Student: The target is H/ACA ribonucleoprotein complex subunit GAR1 from Methanohalophilus: MKRLGTVSSIDGQGKLVIRAAEGLTSGSLKDLPRIGSVVMDQKVKRIGKVSSVIGPVSSPYVVVKVAKSVSFSELKACVNQKLYVK

The starting nanobody, numbered sequentially along its chain, is: QVQLQESGGGLVQAGGSLRLSCAASGNTFSSYDFGWYRQAPGKERELVASINTNGSTTYADSVKGRFTISRDNAKNTVYLQMNSLKPEDTAVYYCAAVKPGPLPNSVFLFSADAYWGQGTQVTVSS

Co-folded model of the target and the binder:
């Protein structure tokens, strides 16, 4: 389980916006998370899937489409929390 | 909805140049971010260059200094100027469009929600 980054906000579509962890900030496009990667919290609960990656490449943000099983209260609790990819 | 059609591909000798065009139709062109991607046989599709609505750009390291992405809102067209071509640049080149993300002034790198063209073949002979 690899650290994806810290949730910075929830966008207007209810997706999580994640500031990528420094391990993902090599400046190479090949190191970026793949679209469709499963995203989990520290308890290995599925939160959603990567839906887009936005730049800059040296400091990327990851957008996560949240799984239907995640309630709005759980979604809000993710803000400022660390998330992970398989 | 936006529809995309790439053109300008072809066969070119190493060291040569090509300009790809991506014509967009349908919705308002100026409200989309655009990117050029490429896929060689047996390889995954990779980002080549992207440009946002404000004109900010990002390039893959392998093409920096050789390729230039641009957009012409009056013609609803995105361009990829490719100079100093190498055999390694041989691929199908795809244009993609996506609504801007939640961060101002960012450029998209990858998106599940992109609209894609059908692609144009670029072949660089040695």
């Amino acid at each position: 389980m690899k650290r994806l980054g810290t949730v910075s906000s929830i966008d207007g579509q209810g997706k999580l916006v994640i500031r990528a962890a420094e391990g993902l900030t090599s400046g190479s496009l090949k190191d970026l998370p793949r679209i469709g990667s499963v995203v989990m919290d520290q308890k290995v609960k599925r939160i959603g899937k990567v839906s887009s990656v936005i730049g800059p490449v040296s400091s990327p943000y990851v957008v996560v489409k949240v799984a239907k099983s995640v309630s709005f209260s759980e979604l809000k609790a993710c803000v400022n929390q660390k998330l992970y990819v398989k | 909805q936006v529809q995309l059609q790439e053109s300008g591909g072809g066969l070119v000798q190493a060291g040569g140049s090509l300009r790809l065009s991506c014509a967009a139709s349908g919705n308002t062109f100026s409200s989309y971010d655009f990117g050029w991607y490429r896929q060689a046989p047996g390889k995954e599709r990779e980002l080549v260059a992207s440009i946002n609505t404000n004109g900010s750009t990002t390039y893959a390291d392998s093409v920096k200094g050789r390729f230039t992405i641009s957009r012409d809102n009056a013609k609803n067209t995105v361009y990829l100027q490719m100079n100093s071509l190498k055999p390694e640049d041989t691929a199908v080149y795809y244009c993609a469009a996506v609504k801007p993300g939640p961060l101002p002034n960012s450029v998209f790198l990858f998106s599940a929600d992109a609209y894609w063209g059908q692609g144009t073949q670029v072949t660089v002979s040695s």

All structures and outcomes here are computed rather than measured, with each predicted complex scored at its interface.

What does the replacement Ser111Gly do in the nanobody's CDR3?

Tutor: It is inferior by the score. Ser111 only brushes target Ile35, Ser51 and Ser52, yet the glycine variant has no reliable pose. Such light contacts hardly explain that, though glycine may make the loop too flexible.

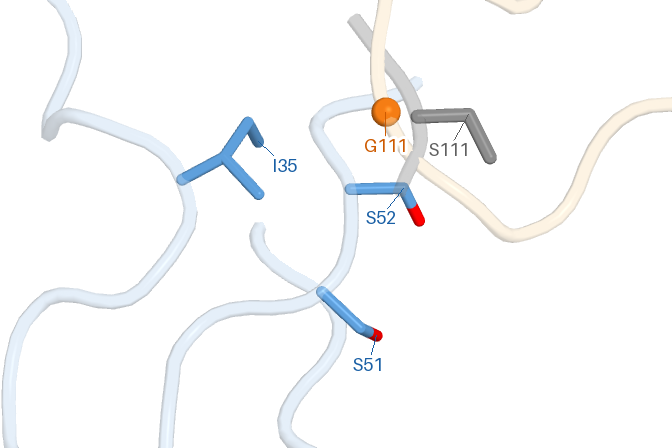
Ser111Gly near target Ile35, Ser51 and Ser52, with the old side chain gray, the new one orange and target residues blue. The close-ups each come from a single predicted structure, whose polar contacts are dashed; some don't hold up in repeat predictions, and the text doesn't count them.

Student: What about Phe110Leu with Asp113Trp?

Tutor: The calculation disfavors the pair. In the starting CDR3, Phe110 lies against target Leu32, Ile35 and Val53, and Asp113 forms a salt bridge with target Lys15. Tryptophan cannot supply that charge, which may matter, but the variant's placement is uncertain.

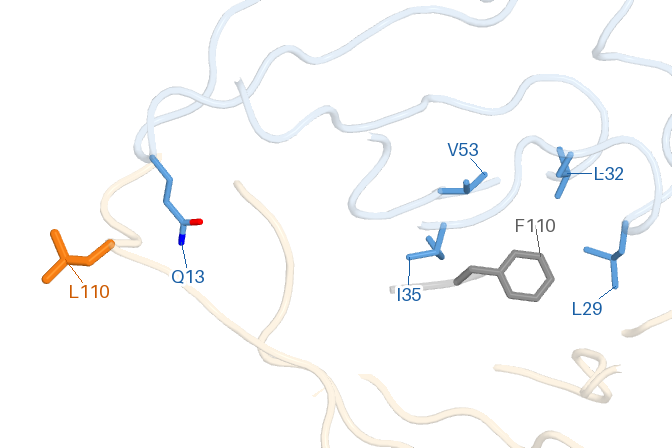
Phe110Leu, overlaid on the earlier pose, with target Leu32, Ile35 and Val53.

Student: And Ser106Val with Ser111Arg?

Tutor: This variant is inferior by the score. Ser106, also in CDR3, rests against target Ile54. Valine adds a branch there and arginine adds considerable length at 111, but without a dependable pose neither can be singled out.

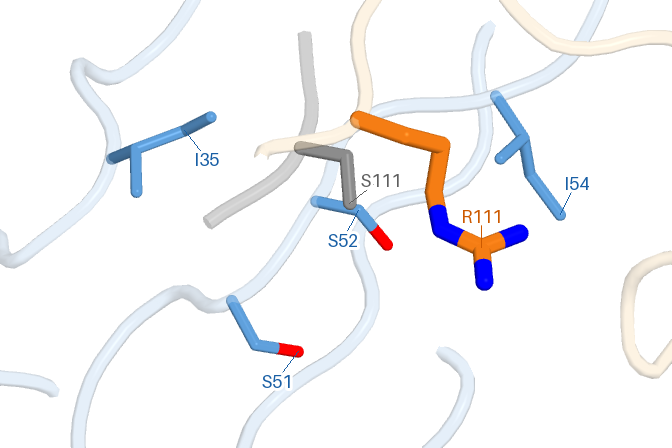
Ser111Arg beside target Ile35, Ser51, Ser52 and Ile54.

Student: How does Leu109Tyr fare with Ser111Gly?

Tutor: It is disfavored, and its docking is unresolved. CDR3's Leu109 nestles among target Leu29, Val53, Ile54, Gly55 and Val57, and its backbone hydrogen-bonds to Val53. Tyrosine might crowd this hydrophobic patch, but Ser111Gly is already unfavorable alone.

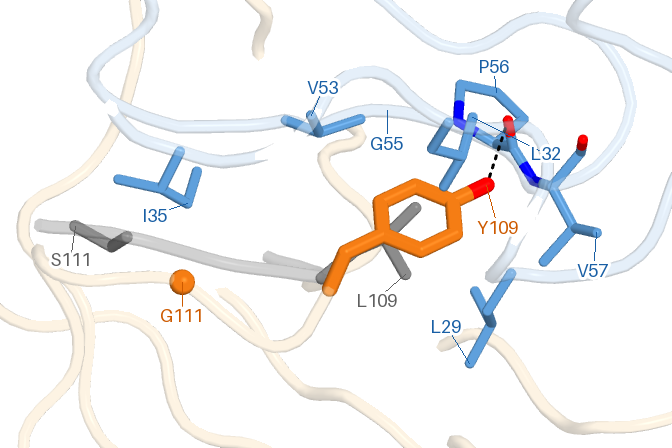
Leu109Tyr and Ser111Gly with target Leu29, Leu32, Ile35, Val53 and Val57.

Student: Suppose we combine Phe110Lys and Ser111Arg.

Tutor: The result is inferior by the score. Long, positive side chains replace a ring and a small hydroxyl near target Ile35. They may suit that nonpolar surface poorly, though the model is too uncertain to show new contacts.

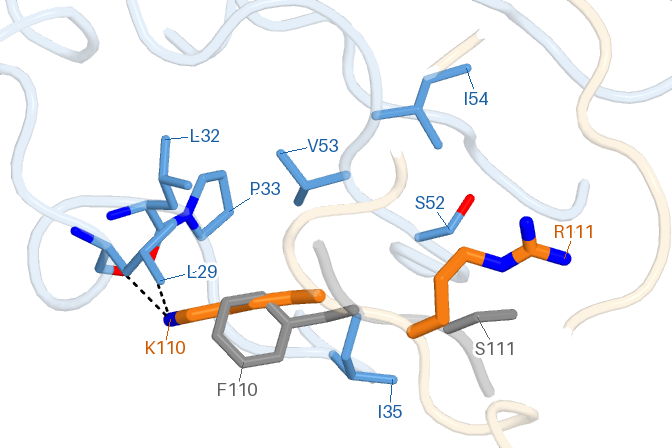
Phe110Lys and Ser111Arg near target Leu32, Ile35, Ser52 and Val53.

Student: What does Ser111Gln do alone?

Tutor: The calculation disfavors it. Serine's light touch on target Ser51 and Ser52 gives way to no trustworthy arrangement. Glutamine can also hydrogen-bond, so polarity alone seems insufficient here.

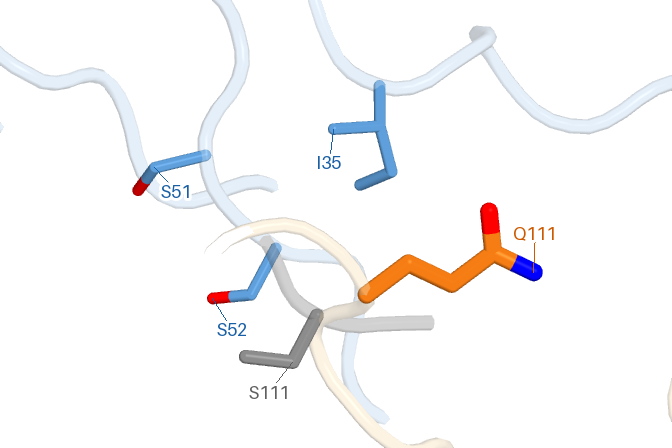
Ser111Gln, overlaid on the earlier pose, beside target Ile35, Ser51 and Ser52.

Student: How about Leu103Gly, Val107Asn and Phe108His, all in CDR3?

Tutor: Together they are inferior by the score. Leu103 leans on target Ile54 and Tyr61, Val107 makes a backbone hydrogen bond with target Gly55, and Phe108 grazes target Val53 and Ile54. Removing so much hydrophobic character could be costly, but the new contacts cannot be read reliably.

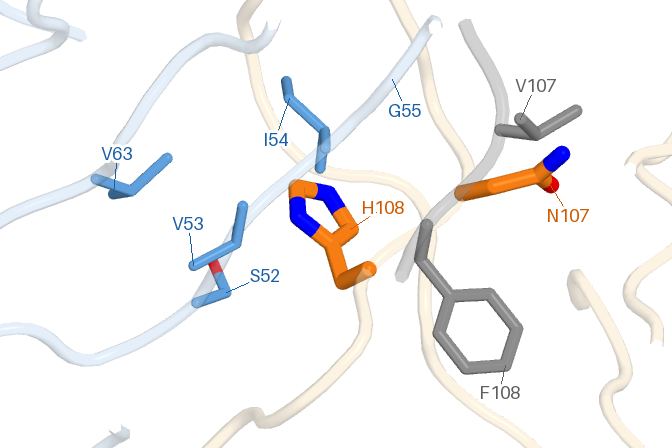
Phe108His and Val107Asn, overlaid on the earlier pose, near target Val53, Ile54 and Gly55.

Student: What happens with Ser111Asn and Asp113Asn?

Tutor: They are disfavored, with no settled pose. Asparagine keeps roughly the shape of Asp113 but lacks the charge that pairs with target Lys15. That is a plausible cost, though inseparable from the change at 111.

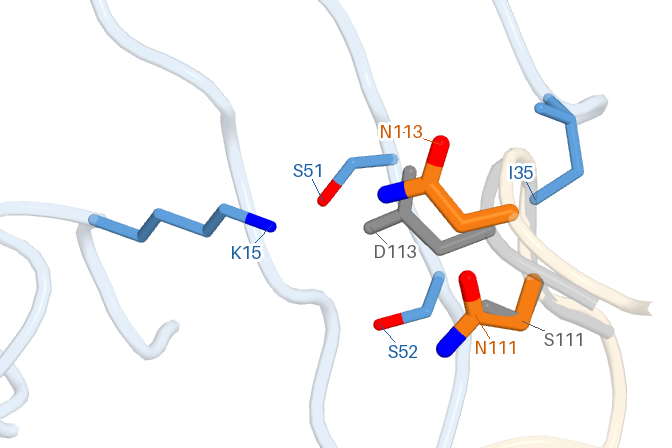
Ser111Asn and Asp113Asn with target Lys15, Ile35, Ser51 and Ser52.

Student: And Leu109Phe with Phe110Leu?

Tutor: By the score, the swap is inferior. Both original residues contact target Val53 and hydrogen-bond to its backbone, whereas the variant cannot be placed with confidence. The composition is unchanged, so shape at each position presumably matters.

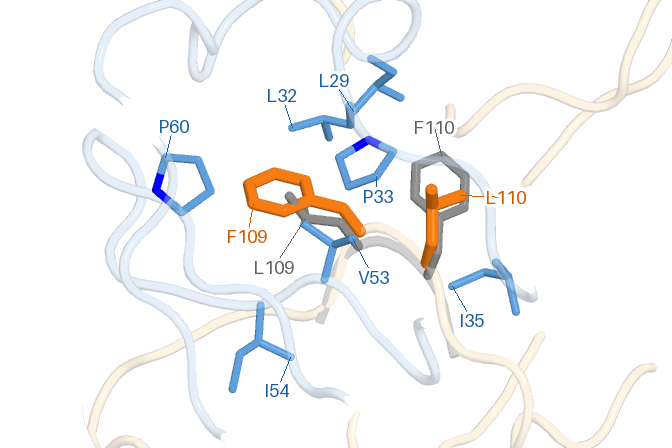
Leu109Phe and Phe110Leu near target Leu29, Leu32, Ile35 and Val53.

Student: What about Phe108Asp with Ser111Gln?

Tutor: The calculation disfavors this variant and leaves its pose in doubt. Aspartate introduces charge where Phe108 skims the nonpolar target residues Val53 and Ile54, but Ser111Gln could account for the outcome by itself. The starting design remains the running best.

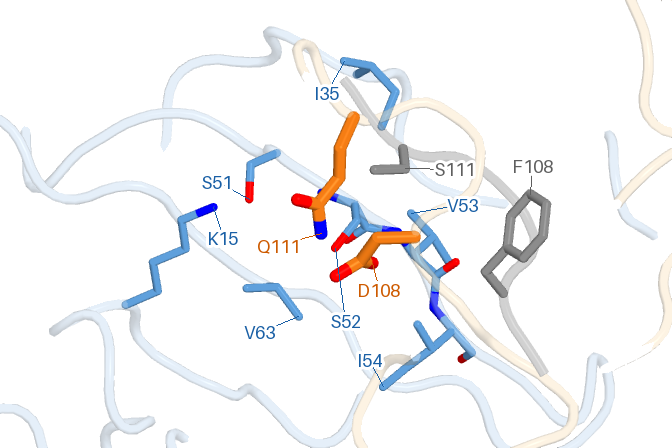
Phe108Asp and Ser111Gln, overlaid on the earlier pose, near target Ser51, Ser52, Val53 and Ile54.

Student: How do Thr58Ile and Leu103Ile fare?

Tutor: They are superior by the score, and both enter the running best. In CDR2, Thr58 just reaches target Val57, while isoleucine also brushes Gly55 and Pro56. Residue 103 keeps target Tyr61 and trades Ile54 for Val17. Either replacement might improve the nonpolar fit.

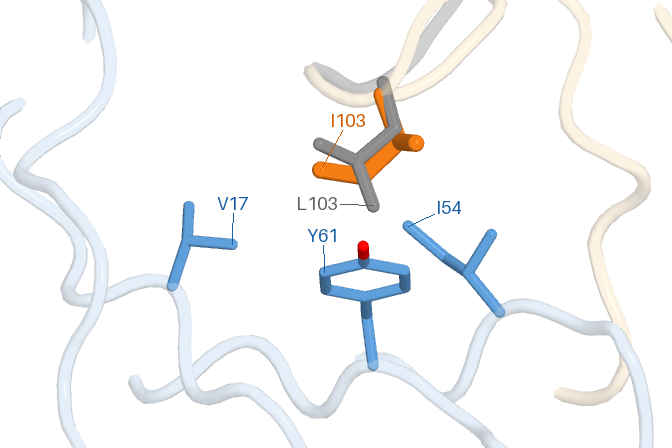
Leu103Ile with target Val17, Ile54 and Tyr61.

Student: From there, what about Pro102Asp, Phe110Leu and Ala112Asp in CDR3?

Tutor: That variant is far inferior by the score and has no credible pose. Pro102 sits against target Asp11, Val17, Ile54 and Val63, while Ala112 contacts target Ser51 and hydrogen-bonds to its backbone. Aspartate at 102 could repel Asp11 and give up proline's rigidity, though any of these replacements may contribute.

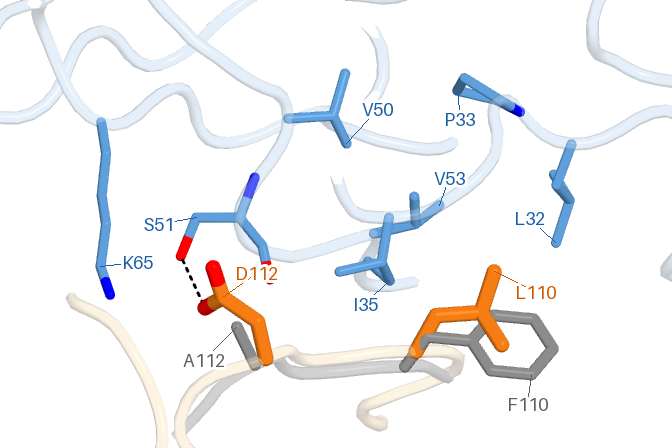
Phe110Leu and Ala112Asp near target Leu32, Ile35, Ser51 and Val53.

Student: And Pro102Lys, Ile103Met and Ser106Val?

Tutor: The calculation strongly disfavors them, leaving the placement unclear. Pro102 and Ile103 both meet target Val17, while Ser106 now only skirts target Ile54 and Gly55. Lysine could in principle pair with target Asp11, but it and methionine are flexible and may fit less snugly than the compact originals.

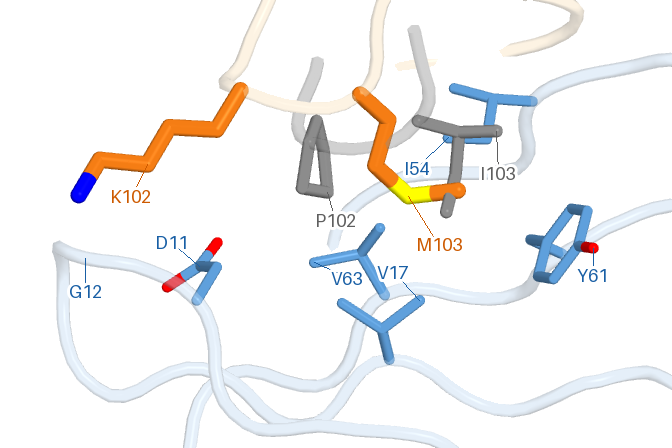
Ile103Met and Pro102Lys near target Asp11, Val17, Tyr61 and Val63.

Student: What do Ile103Leu and Leu109Ser do?

Tutor: They are far inferior by the score, with no dependable pose. The first restores the starting leucine. The second puts a small polar group where Leu109 covers target Leu32, Val53, Ile54, Gly55 and Val57. Lost hydrophobic burial is a likely cause, though it isn't isolated.

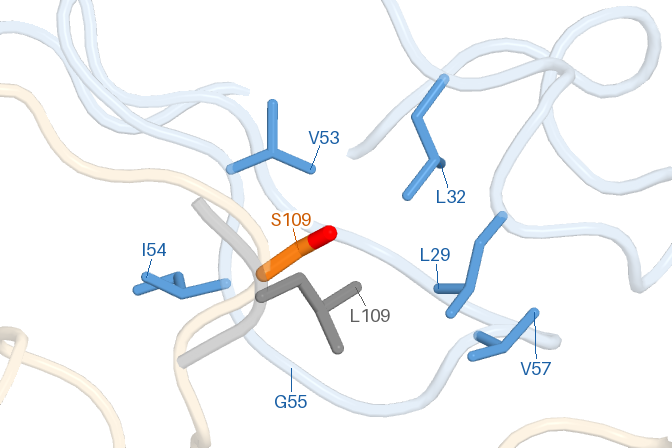
Leu109Ser among target Leu29, Leu32, Val53, Ile54, Gly55 and Val57.

Student: How about Phe108Ile with Leu109Ile?

Tutor: The calculation favors the pair, which joins the running best. Ile108 touches target Val53 and Ile54 as lightly as phenylalanine does. Ile109 keeps the backbone bond to Val53, gaining target Leu29 and giving up Val57, which nanobody Ile58 now presses against. Nanobody Phe110 loses target Leu32. Isoleucine favors an extended backbone, which may help this stretch pair with the target's strand.

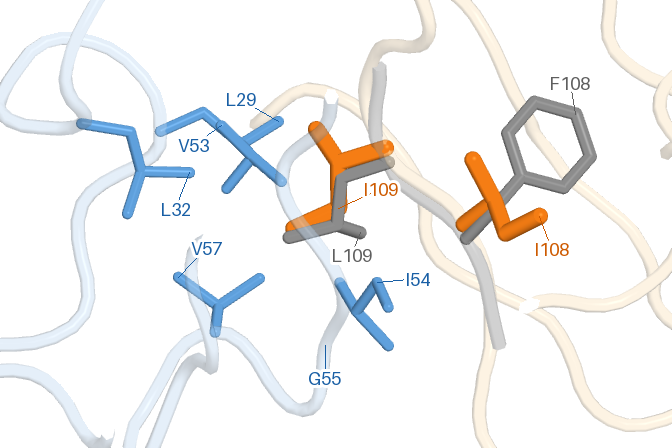
Leu109Ile and Phe108Ile with target Leu29, Leu32, Val53, Ile54 and Val57.

Student: What happens with Tyr59Ala and Ser111Ala?

Tutor: The variant is far inferior by the score. CDR2's Tyr59 grazes target Leu29, whereas alanine makes no lasting contact. Ala111 keeps serine's light contacts. Nanobody Ile58 loses its packing against target Val57, while nanobody Ser106 and Ile108 settle against target Ile54. These modest shifts don't readily explain so large a drop.

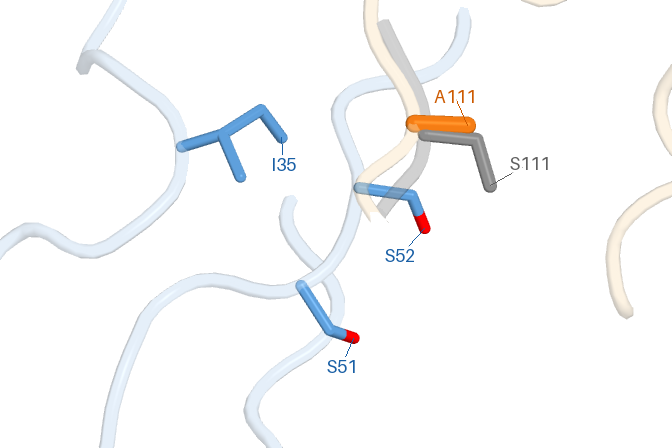
Ser111Ala beside target Ile35, Ser51 and Ser52.

Student: And Phe110Ala alone?

Tutor: It is superior by the score and is carried forward. Alanine gives up side-chain packing against target Val53 but keeps the contact with Ile35 and the backbone bond to Val53. The ring is therefore dispensable in this design. Perhaps a small residue lets the backbone seat more easily, though the contacts show no gain.

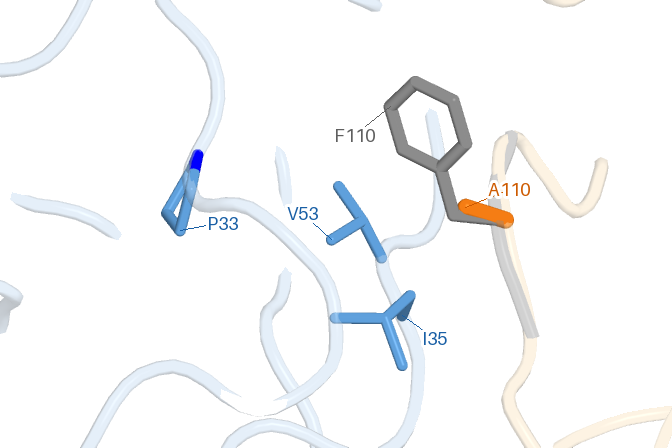
Phe110Ala with target Pro33, Ile35 and Val53.

Student: What about Asn105Asp, Ser111Asp and Ala114Gln?

Tutor: The calculation favors them, and all enter the running best. Asp111 hydrogen-bonds to target Ser52, which serine only brushes, and the backbone of nanobody Ala110 also bonds to Ser52. Nanobody Pro102 loses target Ile54. CDR3 positions 105 and 114 have no stable target contact before or after. Aspartate's short, hydrogen-bond-accepting side chain at 111 is the most visible explanation, but it is not tested alone.

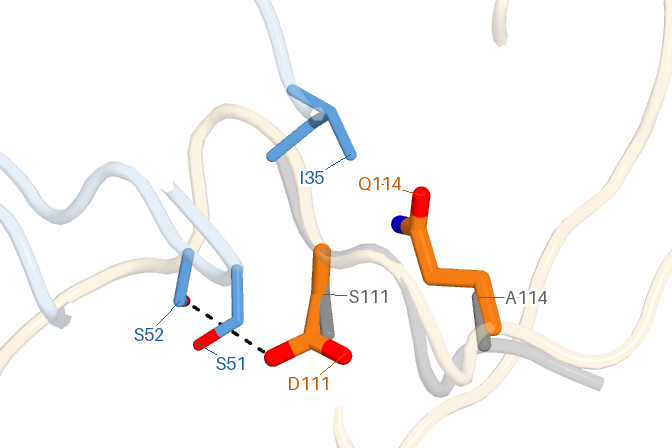
Ser111Asp and Ala114Gln, with target Ile35, Ser51 and Ser52.

Student: How do Ser56Arg and Ile58Leu in CDR2 fare?

Tutor: They are superior by the score and are both kept. Neither serine nor arginine at 56 holds a target contact, and Leu58 rests against target Val57 as isoleucine does. Nanobody Asp111 adds packing against target Ser52, but the contacts at the replaced positions don't explain the gain.

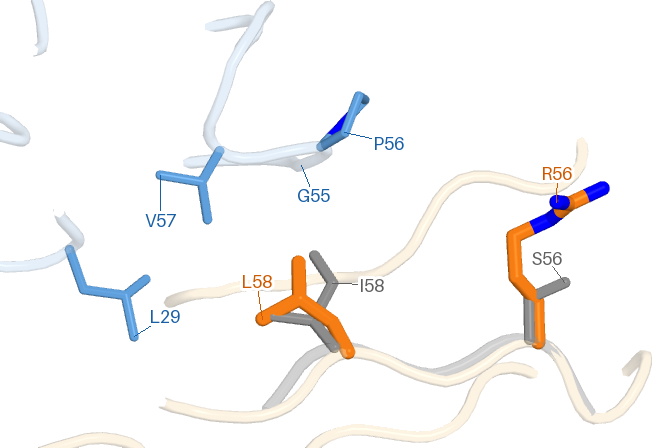
Ile58Leu and Ser56Arg, with target Leu29, Gly55, Pro56 and Val57.

Student: Which design is best overall?

Tutor: This last variant, which is far superior to the start by the score and has a confidently predicted interface: QVQLQESGGGLVQAGGSLRLSCAASGNTFSSYDFGWYRQAPGKERELVASINTNGRTLYADSVKGRFTISRDNAKNTVYLQMNSLKPEDTAVYYCAAVKPGPIPDSVIIADADQYWGQGTQVTVSS

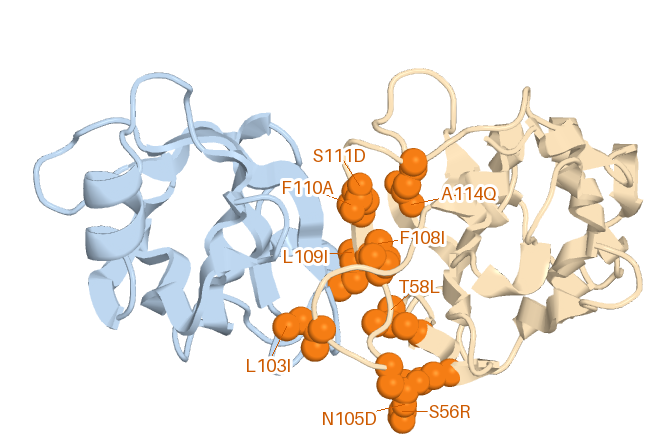
The final complex, with the target pale blue, the nanobody pale orange and side chains that differ from the start as orange spheres.

Student: So what does this target want from a binder?

Tutor: The predictions favor a CDR3 that runs along the target from Ser51 to Gly55, backbone to backbone. Nanobody Val107 bonds to target Gly55, Ile109 and Ala110 to Val53, and Ala112 to Ser51.

Around that pairing, they favor compact nonpolar side chains. Nanobody Ile109 covers target Leu29, Leu32, Val53 and Ile54, with Ile108 also against Ile54, and alanine suffices at 110 beside target Ile35. Nanobody Pro102 meets target Asp11, Val17 and Val63, Ile103 meets Tyr61, Leu58 meets Val57, and framework Leu47 meets Leu29.

Acidic residues supply the polar contacts: nanobody Asp111 hydrogen-bonds to target Ser52, while Asp113 and framework Glu44 form salt bridges with target Lys15 and Arg34, respectively. The salt bridge from Glu44 is never varied.

The calculation disfavors glycine and glutamine at nanobody position 111, each on its own. It also disfavors variants with a charge at 102, an aromatic or serine at 109, leucine or lysine at 110, no negative charge at 113, or alanine at 59, although those cautions rest on combined replacements.